The surface this binder covers on the ferroxidase from Diacronema lutheri combines a leucine-rich N-terminal helix, one face of a beta sheet and an adjoining loop. The binder is a 63-residue helical miniprotein.

Target sequence: MLLARLTSHAVRAPRGAGRARLLAAGSTGADGTSAGELEMHKYHAVANRTLESLQERMEAMIDEGDDDGSDVDFSGDVLNLTLSGHGTFVLNKQAPNKQIWLSSPVSGPQRYDLDVGCLDWLNTRDGAPLGAVLSRDIAQLTKREVRFDVRQAVEDAWRS

Starting binder: MSEEEEKELEKIQKFLEAYAKKLGWKVDESLKKRIKENIFEYARFVFLTYGIKNEEDMKKLVQ

The two are predicted to dock like this:
Amino acid sequence: MLLARLTSHAVRAPRGAGRARLLAAGSTGADGTSAGELEMHKYHAVANRTLESLQERMEAMIDEGDDDGSDVDFSGDVLNLTLSGHGTFVLNKQAPNKQIWLSSPVSGPQRYDLDVGCLDWLNTRDGAPLGAVLSRDIAQLTKREVRFDVRQAVEDAWRS
Amino acid sequence: MSEEEEKELEKIQKFLEAYAKKLGWKVDESLKKRIKENIFEYARFVFLTYGIKNEEDMKKLVQ
């Protein structure tokens, strides 16, 4: 009943033809660079490389901080960052939408599209880069300033 | 909104609170309010992430 409504992937996503007319508008996922034109094998290559790059940075962050209670686990399509005393960030591939999804203990659920124009993962609501949001939220929790810029990983995977 | 839908939403609210607790999030009144105000978005996010189809799946996720 309510569960069936909430689990439908057959959402008629808006395919806005007015993207160009509203350049400053917050129109999301429906522009001329939409993820719908991204091939699935390319999505997987870029998304996998992105999460692997994040895992490496998160492991380095934990090691540098001498944080024995924190952990990083990447298995299947799900990357978990557990920060001792602060909670777990969950990032996962969402292949039907060609997105990366984030559950942040600071900012809640967020969805990211691959923007092929700038080769970065951008928040569907406000265009914020995934790496910047992670850095902001982790800094808010831990007061540590760590950069999670994934653009090089995205570019490398996109070109291969 | 029907009484049955209100009961279903309350079940979903409690499920999302339990999931946040499993993630080690602080489940205080501020988080509970944020979940309630965004319950469809939060629920859809979790259900699609883990392929939840029924209450049994919900229980397994938070056990």

Nothing here has been assayed, so the structures and all effects on binding are a model's predictions. Substitutions are always in the binder, and each trial builds on the current lead, initially the starting sequence.

Trial 1 is Leu9Ala + Leu23Asn, and the summary is a predicted setback. In the current lead, first-helix Leu9 rests against target Leu2, while Leu23 hydrogen-bonds through its backbone to target Thr88 and packs against Thr88 and Val90. The variant cannot be placed reliably. Both substitutions remove hydrophobic surface, so either could be responsible.

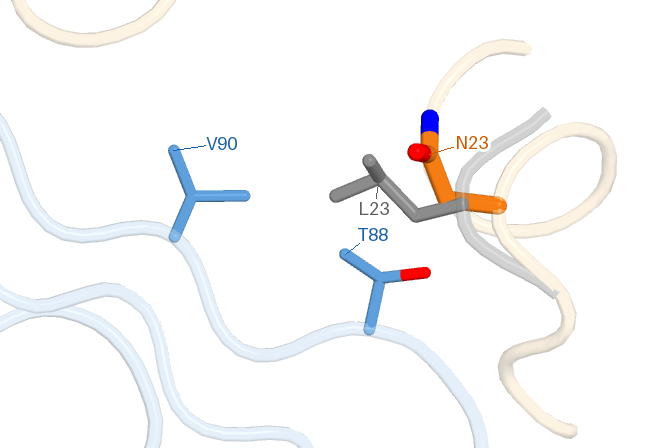
Leu23Asn beside Thr88 and Val90, with the old side chain gray, the new one orange and target residues blue. The close-ups each come from a single predicted structure, whose polar contacts are dashed; the text goes by what most predictions agree on, which may be fewer bonds.

In trial 2, Trp25Ile sharply reduces predicted binding. The loop residue Trp25 lies over target Ser103, Ser104 and Pro105 and hydrogen-bonds to the Thr88 backbone. Isoleucine has neither the flat ring nor the NH donor, which may explain why no dependable complex emerges.

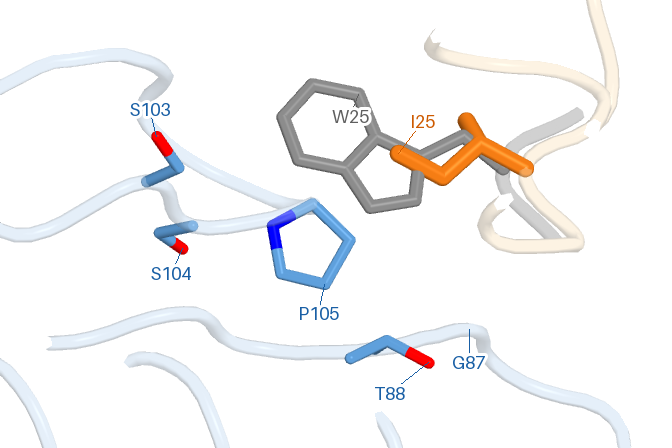
Trp25Ile overlaid on the earlier pose, near target Thr88 and Ser103 to Pro105.

For trial 3, Trp25Phe + Arg44Glu, computed affinity falls steeply. Besides altering the tryptophan, this replaces a second-helix arginine that hydrogen-bonds to the backbone of target Leu6 and Ser8. The binding mode becomes uncertain, and this trial cannot separate the two effects.

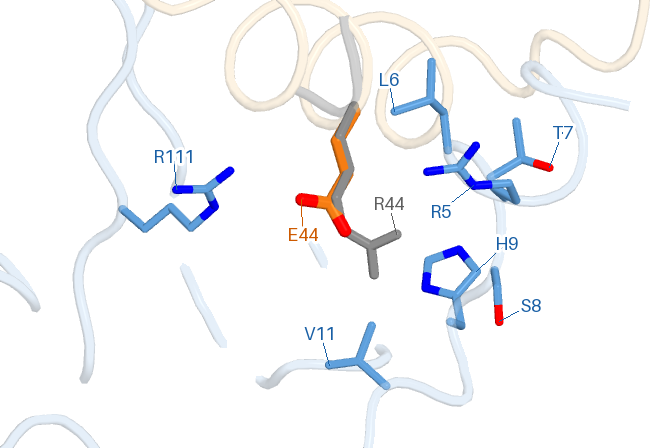
Arg44Glu overlaid on the earlier pose, near target Leu6, Ser8 and Arg111.

Trial 4's variant, Glu5Asp + Phe45Glu, is predicted to bind much worse, with no trustworthy pose. Binder Glu5 normally forms a salt bridge with target Arg5, and Phe45 nestles among target Trp101, Leu102, Pro109, Gln110 and Arg111. Aspartate keeps the charge, so I suspect the carboxylate replacing an enclosed ring more.

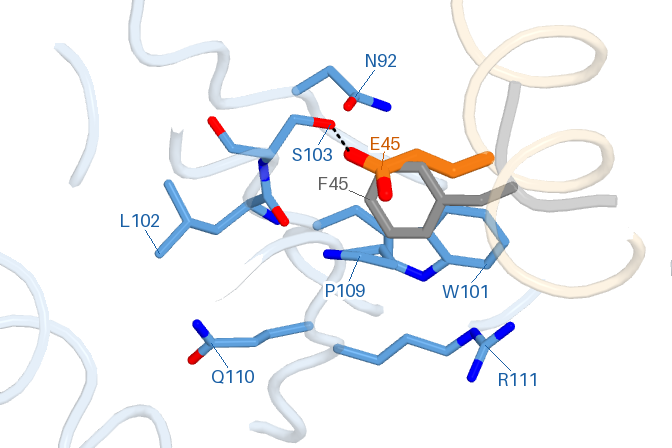
Phe45Glu among target Trp101, Leu102, Pro109 and Arg111.

In trial 5, Leu9Ile + Leu48Asp seems, by prediction, to bind less strongly than the current lead. Leu9 contacts target Leu2, and second-helix Leu48 contacts target Thr7, His9 and Trp101. The new contacts are unresolved, though beta-branching in a helix or a charge beside the tryptophan could each be costly.

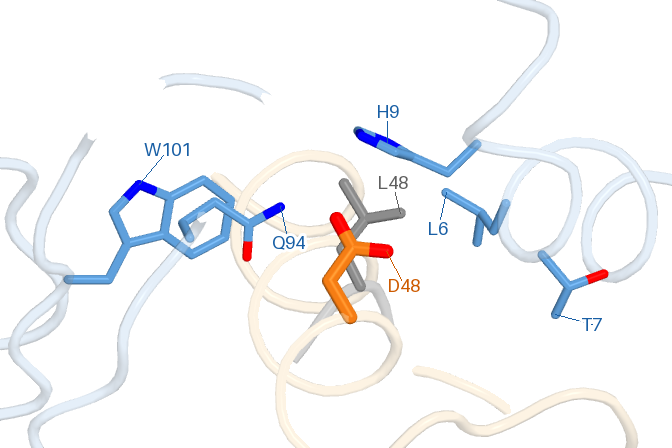
Leu48Asp near target Thr7, His9, Gln94 and Trp101.

Trial 6, Phe45Tyr, makes for a far worse binder in the model. One added hydroxyl is enough to leave the docking in doubt. The pocket by target Trp101 and Leu102 probably lacks either room or a partner for that group.

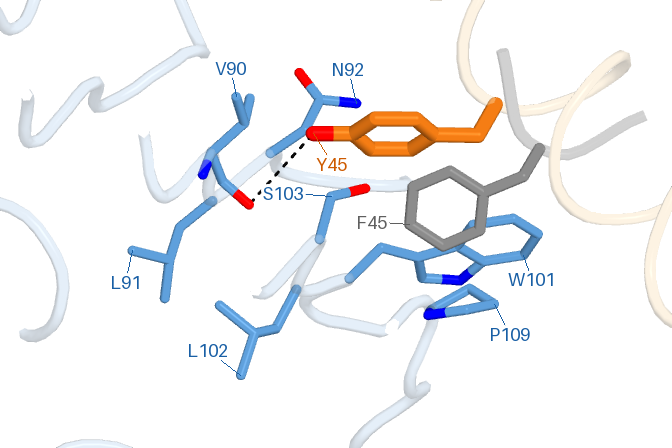
Phe45Tyr near target Val90, Asn92, Trp101 and Leu102.

The summary for trial 7, Phe45Leu, is a predicted step back, milder than with tyrosine. Leucine stays nonpolar but presumably fills the pocket less completely than phenylalanine. It too gives no reliable pose.

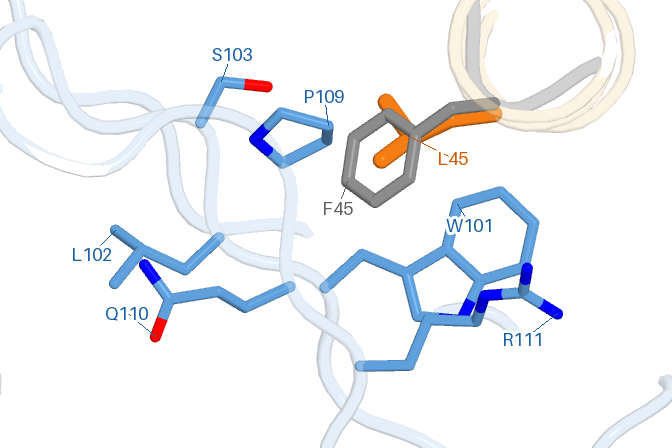
Phe45Leu beside target Trp101, Leu102 and Pro109.

In trial 8, Glu4Leu + Arg34Gly lowers expected binding and leaves the complex ill-defined. Binder Glu4 has no consistent target partner, whereas Arg34 hydrogen-bonds to the backbone of target Val106. Glycine cannot supply that side-chain bond and may loosen the second helix, although it is not tested alone.

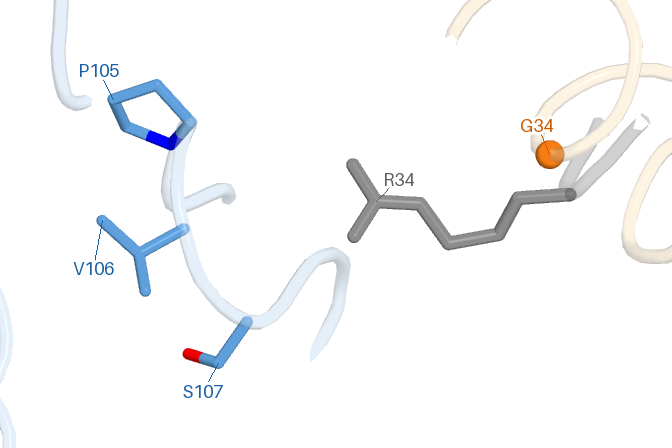
Arg34Gly beside target Pro105, Val106 and Ser107.

With trial 9, Glu8Ile + Trp25Thr, modelled affinity drops heavily. Binder Glu8 leans on target Leu2 in the current lead, but the variant has no credible placement. Threonine is probably too small to cover target Ser103 to Pro105, though Ile8 may also contribute.

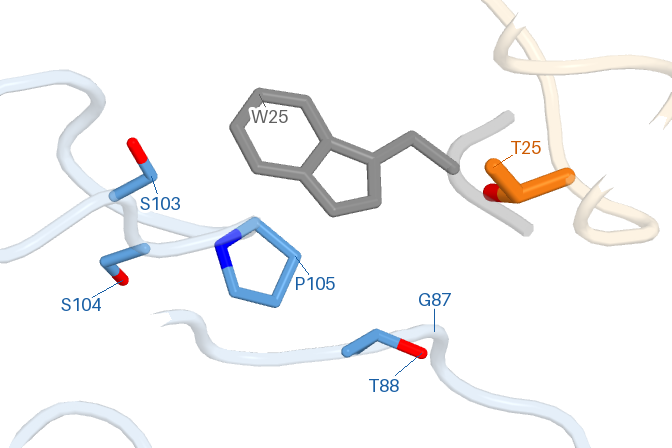
Trp25Thr overlaid on the earlier pose, near target Thr88 and Ser103 to Pro105.

Trial 10's variant, Trp25Phe alone, is computed to bind far worse, again without a settled pose. Aromaticity is apparently insufficient: the indole's size, its hydrogen bond to target Thr88, or both seem necessary. This substitution could account for trial 3 by itself.

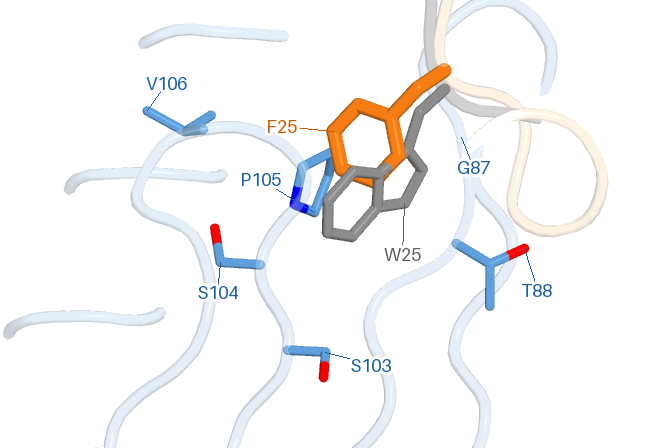
Trp25Phe overlaid on the earlier pose, near target Thr88 and Ser103 to Val106.

In trial 11, Glu41Val appears in the model to bind much more strongly, and it becomes the current lead. This second-helix position trades salt bridges with target Arg111 and Arg125 for packing against Pro109. Elsewhere, binder Phe40 gains contact with target Leu2, Ala43 with Leu6, and Glu8 hydrogen-bonds to the target's Leu3 backbone, while binder Glu5 loses its salt bridge. Exposed ion pairs often contribute little, so closer nonpolar packing plausibly outweighs them.

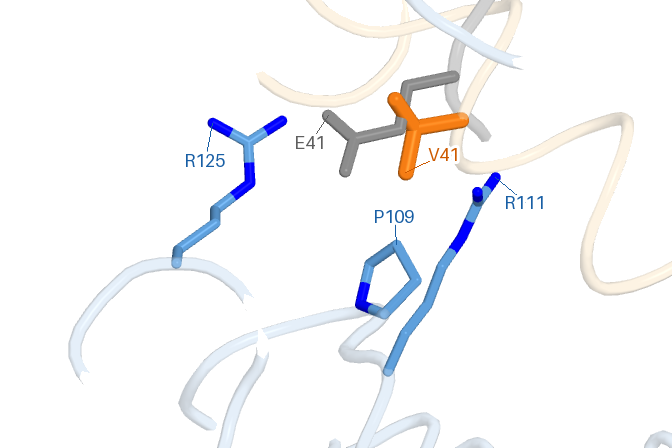
Glu41Val with target Pro109, Arg111 and Arg125.

Trial 12, Tyr42Val + Arg44Leu, makes for a much weaker predicted binder. In the current lead, Tyr42 covers target Gly108 and Pro109. Arg44 touches target Leu6 and hydrogen-bonds to the Ser8 backbone, but sits near the like-charged Arg111. The variant's pose is unreliable, and any relief from repulsion apparently fails to offset what the pair gives up.

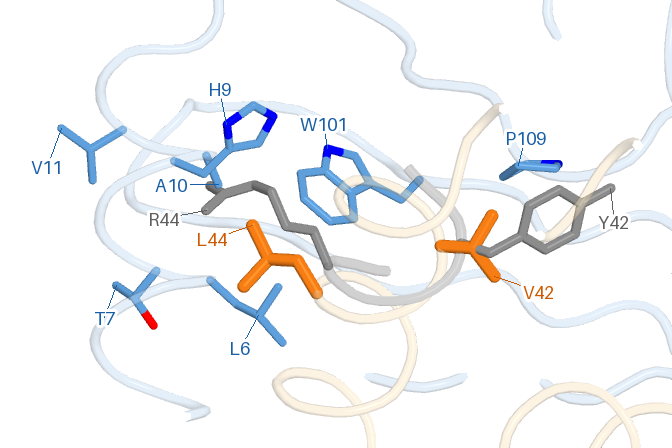
Tyr42Val + Arg44Leu near target Leu6, His9, Trp101 and Pro109.

The summary for trial 13, Leu31Phe, is a large predicted setback. Neither side chain at this second-helix position steadily touches the target, and binder Phe45 merely exchanges contact with target Val90 for Gln110. The contacts don't explain the loss; the ring may disturb the binder's own packing.

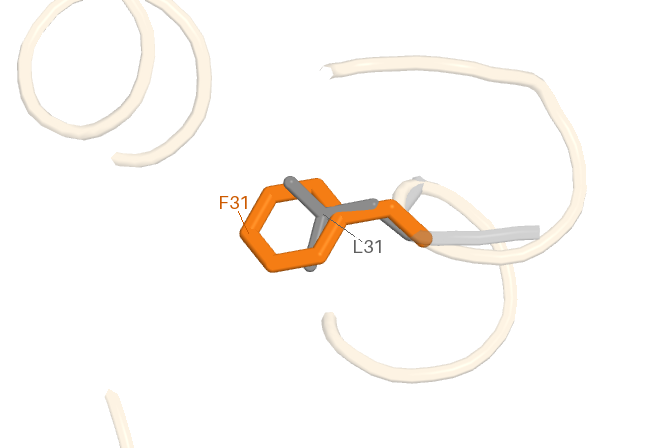
Leu31Phe, with no target residue close enough to draw.

In trial 14, Leu48Ser boosts predicted binding and joins Val41 in the current lead. Serine gives up leucine's contacts with target Thr7 and His9, keeps Trp101 and adds a hydrogen bond to Gln94. Binder Glu8 also picks up target Met1. A small, neutral polar group seems to suit this spot, whereas charged aspartate was part of trial 5's losing pair.

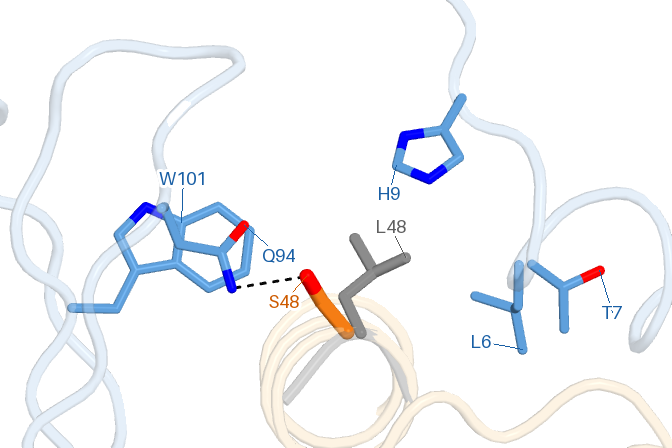
Leu48Ser near target His9, Gln94 and Trp101.

For trial 15, Phe47Gly, expected affinity falls a long way. The second-helix ring lies against target Leu3, Leu6 and Thr7, while glycine only grazes Thr7. Binder Glu8 also loses target Met1, and Arg44 loses Leu6, suggesting that Phe47 helps hold the target's N-terminal helix in place.

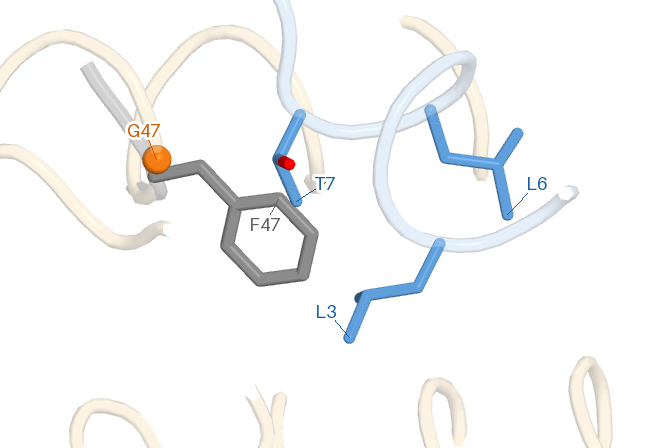
Phe47Gly facing target Leu3, Leu6 and Thr7.

Trial 16's variant, Leu9Val + Tyr50His, is modelled as binding much worse. Val9 still reaches target Leu2, but His50 drops tyrosine's faint contact with target Val90. Binder Glu5 also leaves target Leu2, and Phe45 leaves Pro109. These modest shifts don't clearly explain so large a loss or identify which substitution causes it.

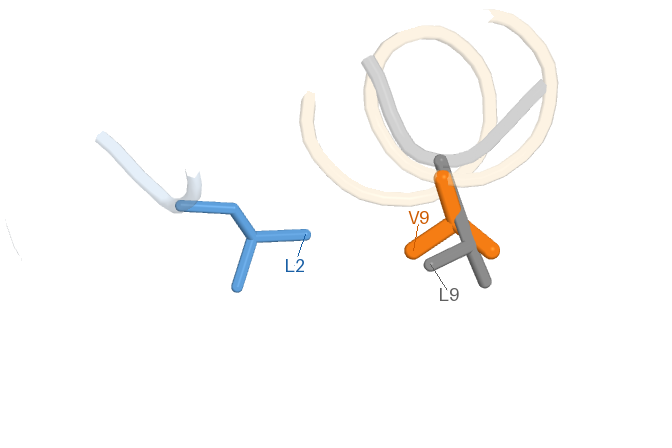
Leu9Val beside target Leu2.

In trial 17, Phe45Glu on its own looks far weaker than the current lead in predicted binding. The ring here contacts target Val90, Trp101, Leu102, Ser103 and Pro109, and glutamate yields no convincing complex. Burying a charge in this largely nonpolar pocket is probably costly, which supports the suspicion from trial 4.

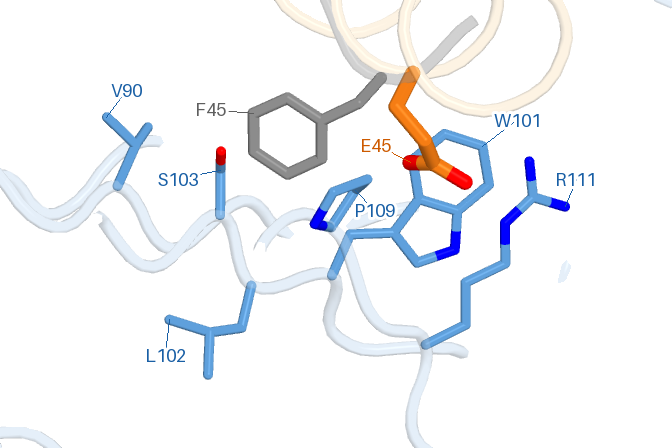
Phe45Glu overlaid on the earlier pose, among target Val90, Trp101, Leu102 and Pro109.

Trial 18, Ile12Leu + Arg44Glu, makes for a better predicted binder and is kept. First-helix Leu12 packs against target Leu6, which isoleucine only brushed. Position 44 leaves Leu6, and its glutamate forms a salt bridge with target Arg111, hydrogen-bonds to His9 and lies against His9 and Trp101. Binder Glu5 loses contact with target Leu2, and Phe45 with Pro109. Both substitutions look chemically favorable, but neither can claim the gain alone.

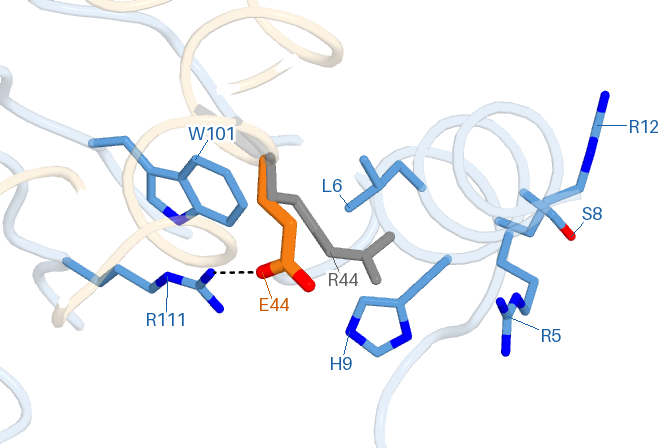
Arg44Glu near target His9, Trp101 and Arg111.

The best design overall carries Ile12Leu + Glu41Val + Arg44Glu + Leu48Ser. It is predicted to bind far better than the start, with a confidently modelled interface.

Final binder: MSEEEEKELEKLQKFLEAYAKKLGWKVDESLKKRIKENIFVYAEFVFSTYGIKNEEDMKKLVQ

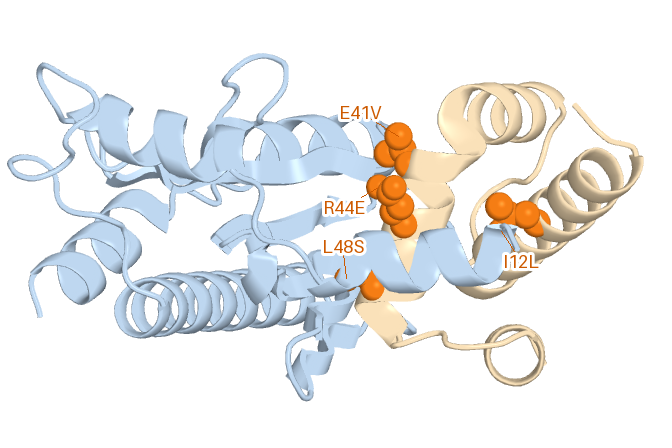
The final complex, with the target pale blue, the binder pale orange and changed side chains as orange spheres.

So what does this target want? The predictions favor tryptophan at binder position 25 against the target's Ser103 to Pro105 stretch, phenylalanine at 45 beside target Trp101 and Leu102, and a large hydrophobe such as Phe47 against the N-terminal helix. They also favor a compact nonpolar residue at 41 on target Pro109 and a small hydrogen-bonding one at 48 near target Gln94. Leucine at 12 and glutamate at 44, facing target Leu6 and Arg111 respectively, are supported as a pair.

Binder Leu9, Leu23, Arg34, Tyr42 and Tyr50 are worth keeping, though they were only changed in combinations. The predictions argue against shrinking Trp25 or Phe47, putting charge, a hydroxyl or a smaller side chain at 45, and enlarging Leu31 to phenylalanine.